The target was a DUF192 domain-containing protein from Xanthomonadales.

Target sequence: MRVGGIYRDDQCVVPCVWRAASWWERARGLLGRPALRQGEGLLIEPCASVHTFWMGYPIDLAFLDADDRVVRTCTGVLPWRARASRGACKTLELPVGALEALSLAPGDQCTWQAS

Starting nanobody, numbered sequentially along its chain: QVQLVESGGGLVQPGGSLRLSCAASGFTFDDYGLKFLGWFRQAPGQGLEAVAAIETRSGSTYYADSVKGRFTISRDNSKNTLYLQMNSLRAEDTAVYYCAAAGAGGRGHLGVVIYWGQGTLVTVSS

Structure prediction before any mutation:
Amino acid sequence: MRVGGIYRDDQCVVPCVWRAASWWERARGLLGRPALRQGEGLLIEPCASVHTFWMGYPIDLAFLDADDRVVRTCTGVLPWRARASRGACKTLELPVGALEALSLAPGDQCTWQAS
Amino acid sequence: QVQLVESGGGLVQPGGSLRLSCAASGFTFDDYGLKFLGWFRQAPGQGLEAVAAIETRSGSTYYADSVKGRFTISRDNSKNTLYLQMNSLRAEDTAVYYCAAAGAGGRGHLGVVIYWGQGTLVTVSS
């Protein structure tokens, strides 16, 4: 129940997205797992701010509001950074390049659905 | 209820020093789920960047390359306070400094910032 896909306009745009919702899941994230590959993601909710202190590689981020609408995107976020978005309720981590490949932009509505 | 309150910012000349304090209330630094305490900064027109961090359990410290040898992070758990000693300040250190308490998911992946301070302005100028 913790894996699903991200859907935009009834199309699955990211097929393998882990959802971290409990405090344990949000604290643990993807600990001990490989870096995200294309077609994978991590959705954290509730979450409006994140840091990349321990990352060894850049990532892409999307911040979503309560209606699953993208309110901010951040491409190529380097290690040793923080990003936040006022009004966000969810944070979607994607591999670097995914935002461009999917043309995912503020205003898009992207809903996680369990597999 | 939960607060992080920074103090100690101000105007200082290049080469000067400041000590920032971050007083926490509503939680303790050994609260379950906290992994790191840290300082972040934001210069005008820039995103937040990490400055220094300290692990809550081990006490290991980490510094951005731009501040290594000049800044020292420390804490006093009995006073529930995080510190940043900033020496040999430069104009590029001008920023709003925020303290943060973070639960990390772990090494090599994205971490959640659980609590933020309101920020304290440091201006380094002649």

Nothing was tested at the bench, so all structures and effects on binding are computed predictions.

The first candidate carried G108→S in the binder's CDR3 loop, and the modelled interaction got stronger. Glycine had made hydrogen bonds through its backbone to target W54 and Y57. Serine kept the bond to Y57, gave up the one to W54, and used its hydroxyl to reach the backbone of target R33. Next door, binder R107 gained a backbone hydrogen bond with target G56. A small polar side chain apparently suited this spot, where a target loop offered a partner that glycine had left unused. This became the running best.

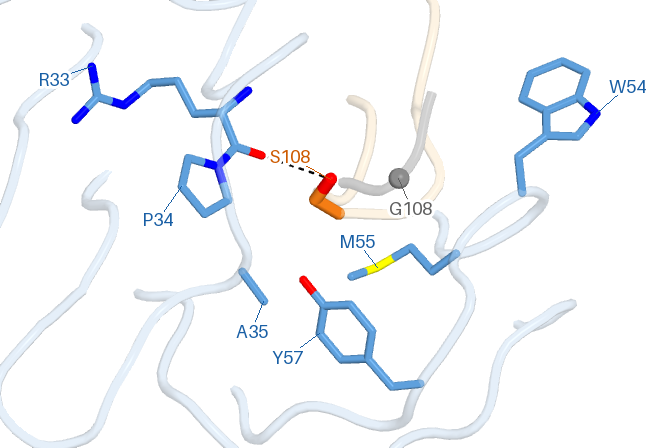
The G108→S edit, with the old residue in gray, the new side chain in orange, and target residues including R33, W54 and Y57 in blue. Only one of the repeated predictions is pictured each time, with dashes for its possible hydrogen bonds; the text follows the consensus of the predictions, so the two can differ.

G111→N, further along CDR3, was strongly disfavored by the calculation. The glycine had paired backbone to backbone with H51, in a target strand, whereas the asparagine variant could not be placed reliably on the target. Such close pairing may leave no room for a side chain.

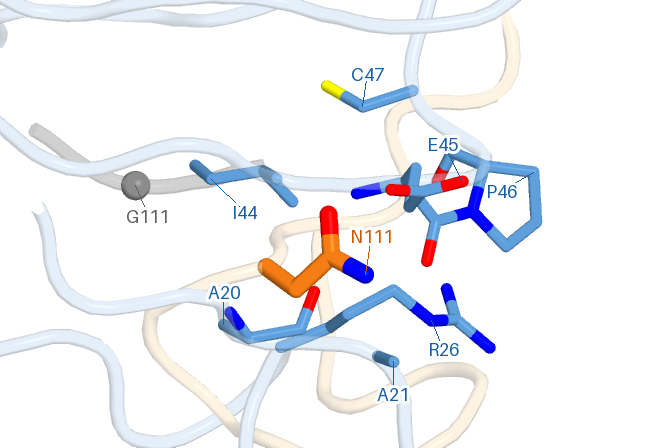
The G111→N variant laid onto the earlier design's pose, with target residues including R26, I44 and C47.

With L110→F, the design ranked far worse than the running best. This CDR3 leucine had rested against target strand residues V50, I59 and E93. No trustworthy arrangement emerged for phenylalanine, whose rigid ring was perhaps too large for that space.

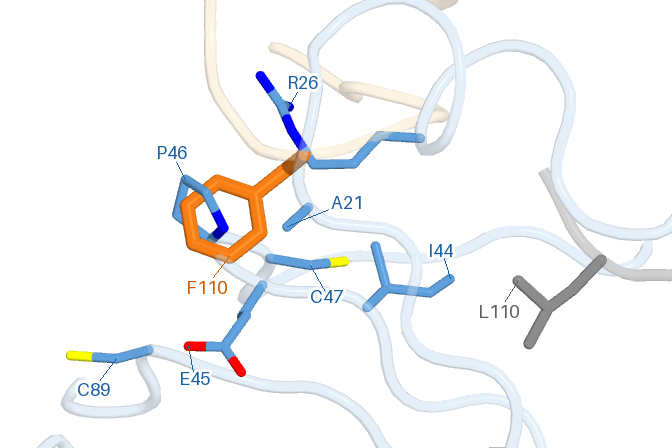
The L110→F variant overlaid on the earlier design's pose, with target residues including I44, P46 and C47.

The CDR3 edit V113→N was expected to hurt badly. Valine had formed a backbone hydrogen bond with target S49 while lying along S49, V50 and H51. The variant's position was uncertain. Valine favors an extended backbone and is easily buried, so a polar amide probably served this strand pairing poorly.

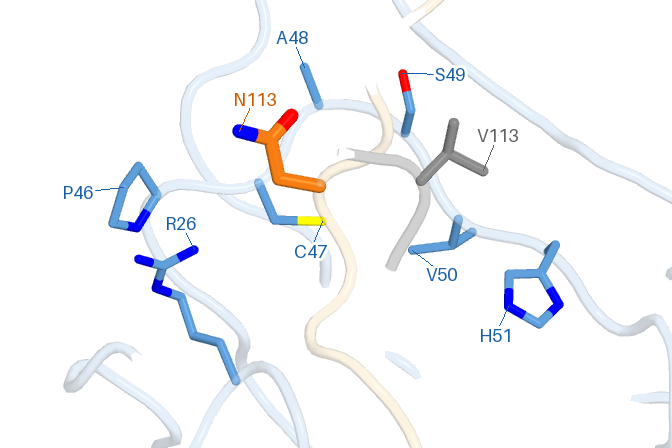
The V113→N variant laid onto the earlier design's pose, with target residues including S49, V50 and H51.

G111→T made the modelled interaction much weaker. Where glycine had bonded to the backbone of target H51, threonine gave no dependable complex. Together with the asparagine result, this suggested that the position needed glycine's small size or its backbone freedom.

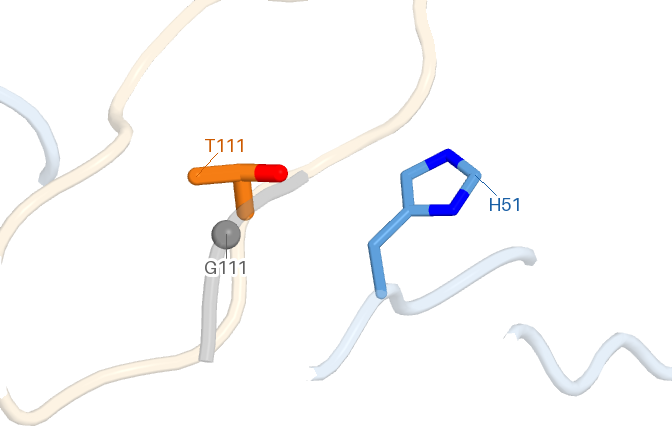
The G111→T edit with target H51.

In CDR1, Y32→W left the ranking about the same. Tyrosine had leaned on W23 in a target helix, and tryptophan spread across both W23 and W24. The broader aromatic contact brought no clear predicted benefit, so the running best kept tyrosine.

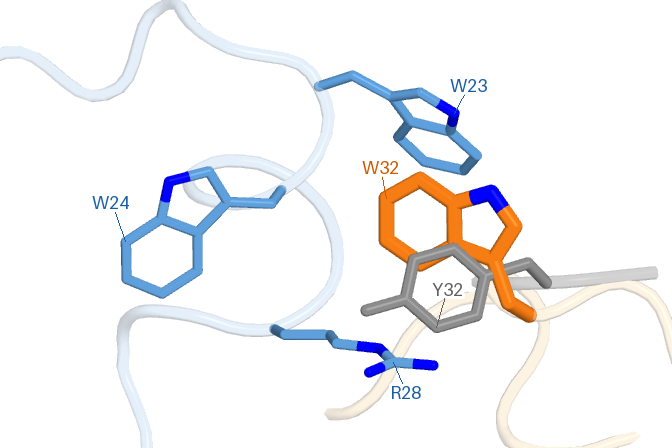
The Y32→W edit with target W23, W24 and R28.

Another CDR1 candidate, F36→S, ranked worse. Phenylalanine had lain against the rings of target H51 and W54, which serine only grazed. Binder H109 picked up contact with target M55, but hydrogen bonds from binder G103, R107 and S108 to target H51, G56 and R33, respectively, disappeared. The phenyl ring may therefore have both covered an aromatic patch and helped hold CDR3 in place.

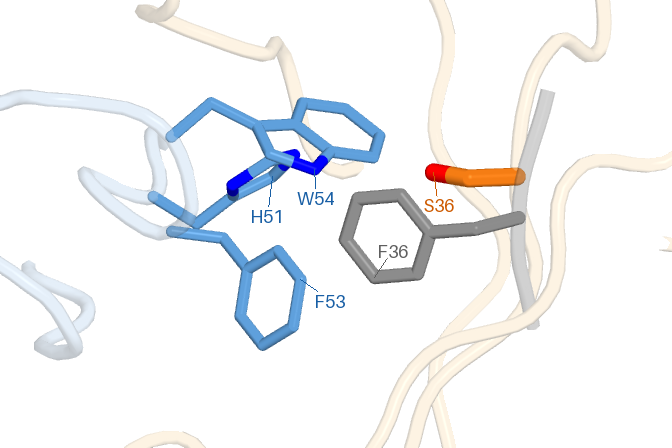
The F36→S edit with target H51, F53 and W54.

The calculation heavily disfavored R107→S in CDR3. Arginine had been linked to target G56 through its backbone, and the serine variant found no convincing placement. Serine could in principle make the same bond, so the contacts did not explain the size of the loss.

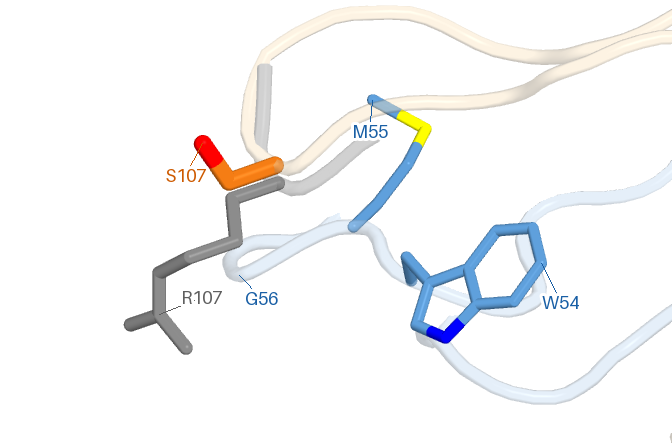
The R107→S edit with target W54, M55 and G56.

G105→W, also in CDR3, weakened the modelled interaction. In the running best, glycine only brushed target L31, H51 and W54, while tryptophan settled against target R26, A27, R28 and G29. The hydrogen bond to the backbone of target R33 passed from binder S108 to H109. That exchange suggested a shift in the loop, which may have cost more than the added contact returned.

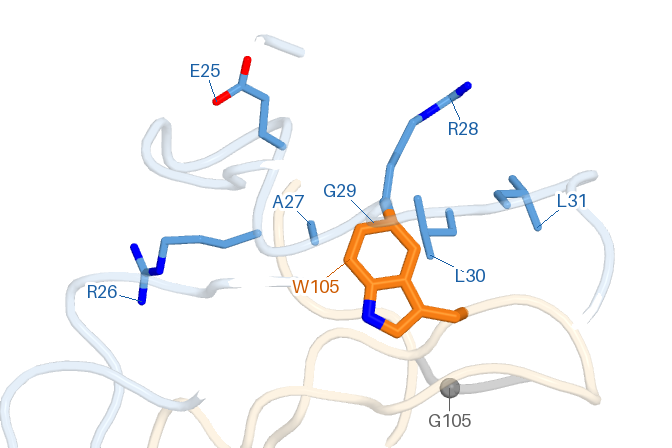
The G105→W edit with the target stretch from E25 to L31.

At the same position, G105→K was also expected to hurt. Lysine made only glancing contact with target R28 and L31. Binder S108 went back to a backbone bond with target W54 and lost its bond to R33, while binder R107 lost its bond to target G56. Since an aromatic and a charged side chain both disturbed nearby hydrogen bonds, glycine probably mattered here for the shape of the loop.

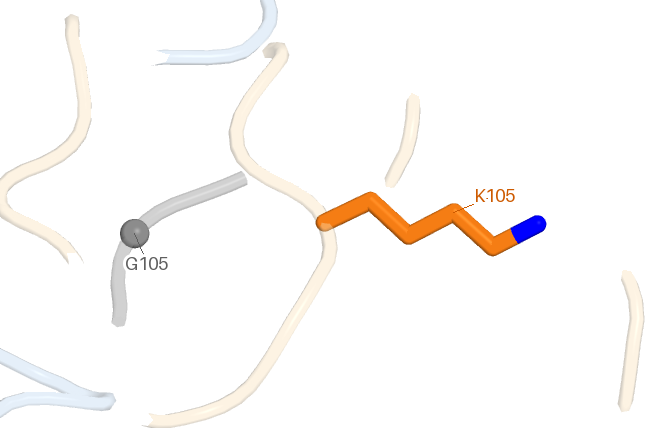
The G105→K edit, with the old binder laid onto the new pose.

The candidate with L110→R ranked far worse. Leucine's contacts with target V50, I59 and E93 gave way to a complex too uncertain to interpret. Although arginine can pair with a glutamate such as E93, a long, charged side chain was likely a poor match for the nonpolar residues beside it.

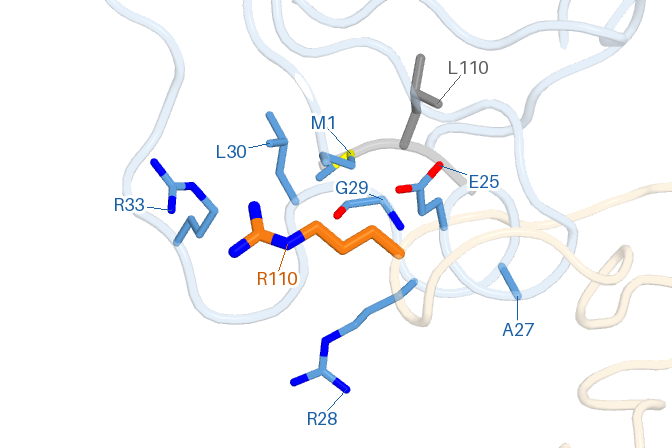
The L110→R variant overlaid on the earlier design's pose, with target residues including R28, L30 and R33.

With V113→Y, the modelled interaction got much weaker. Valine had fitted along target S49, V50 and H51, but the tyrosine variant could not be positioned with any certainty. A large aromatic residue thus fared as poorly as asparagine, pointing to a need for a compact, nonpolar side chain.

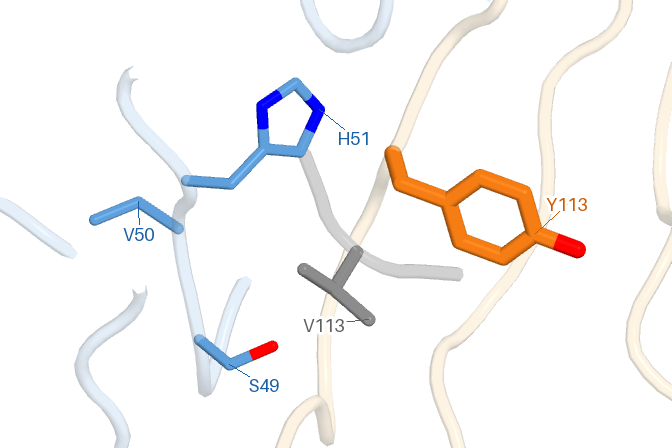
The V113→Y edit with target S49, V50 and H51.

G106→S in CDR3 was strongly favored by the calculation. Glycine had only skimmed target W54 and M55, whereas serine formed a backbone-to-backbone hydrogen bond with M55. Binder H109 also gained a hydrogen bond to target E93. Neither bond used the new hydroxyl, so serine may have acted by steering a flexible loop toward a better-fitting shape. The edit joined G108→S in the running best.

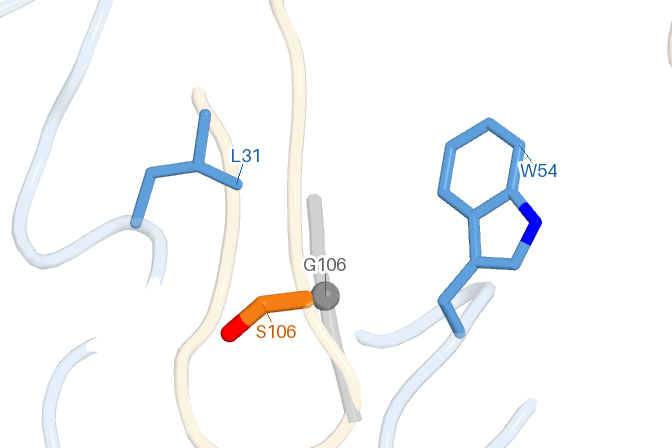
The G106→S edit with target L31 and W54.

On that background, L110→I was expected to help. Isoleucine kept leucine's contacts with target V50 and E93, including the backbone hydrogen bond to E93, and traded target I59 for I44 and L61. It has the same size and nonpolar character as leucine but branches closer to the backbone, which seemed to suit a site that had tolerated neither phenylalanine nor arginine. The edit was carried forward.

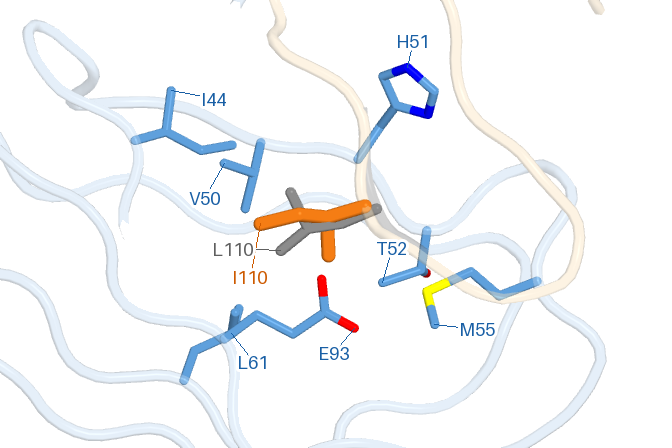
The L110→I edit with target residues including I44, V50, L61 and E93.

R107→L ranked far worse than the running best. Leucine preserved the backbone hydrogen bond with target G56, and the only contact lost was between binder F36 and target F53. That hardly accounted for so large a drop. As with serine at this position, arginine seemed to supply something the contacts did not reveal.

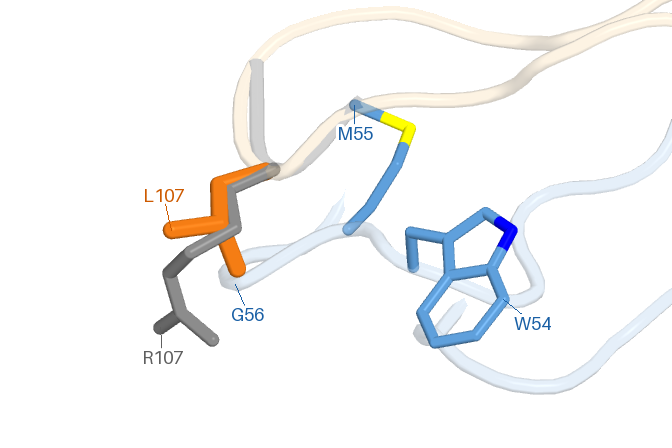
The R107→L edit with target W54, M55 and G56.

The best design overall combined G106→S, G108→S and L110→I. It ranked far better than the start, and its interface was predicted with confidence.

Final sequence: QVQLVESGGGLVQPGGSLRLSCAASGFTFDDYGLKFLGWFRQAPGQGLEAVAAIETRSGSTYYADSVKGRFTISRDNSKNTLYLQMNSLRAEDTAVYYCAAAGAGSRSHIGVVIYWGQGTLVTVSS

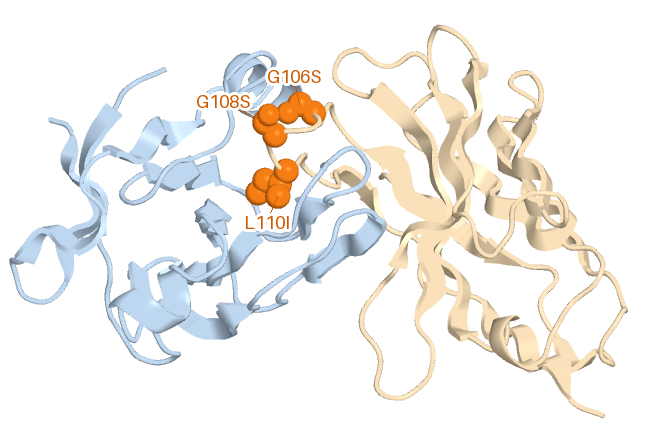
The whole final complex, with the target in pale blue, the binder in pale orange, and the side chains from G106→S, G108→S and L110→I as orange spheres.

Against this target, the predictions favored a binder whose CDR3 paired backbone to backbone with the strand from S49 to H51. That pairing called for glycine at binder position 111 and a compact, nonpolar valine at 113, with isoleucine preferred at 110 against target I44, V50 and L61. Earlier in the loop, the calculation favored glycine at 105, arginine at 107 and small serines at 106 and 108, with hydrogen bonds reaching target R33, M55, G56 and Y57. In CDR1, it preferred aromatic F36 against target H51, F53 and W54, and accepted either tyrosine or tryptophan at binder position 32.

Binder H109, bonded to target P34 and E93, also carried the modelled interface, as did CDR2 residue Y62 against target F53 and W54, and framework residues including L48, A50 and W116 around target W80, A82 and S49. These positions were never varied, so their preferences remained open. The predictions argued against bulky or charged residues at binder positions 105 and 110, a side chain at 111, polar or large residues at 113, and removal of either the ring at 36 or the arginine at 107.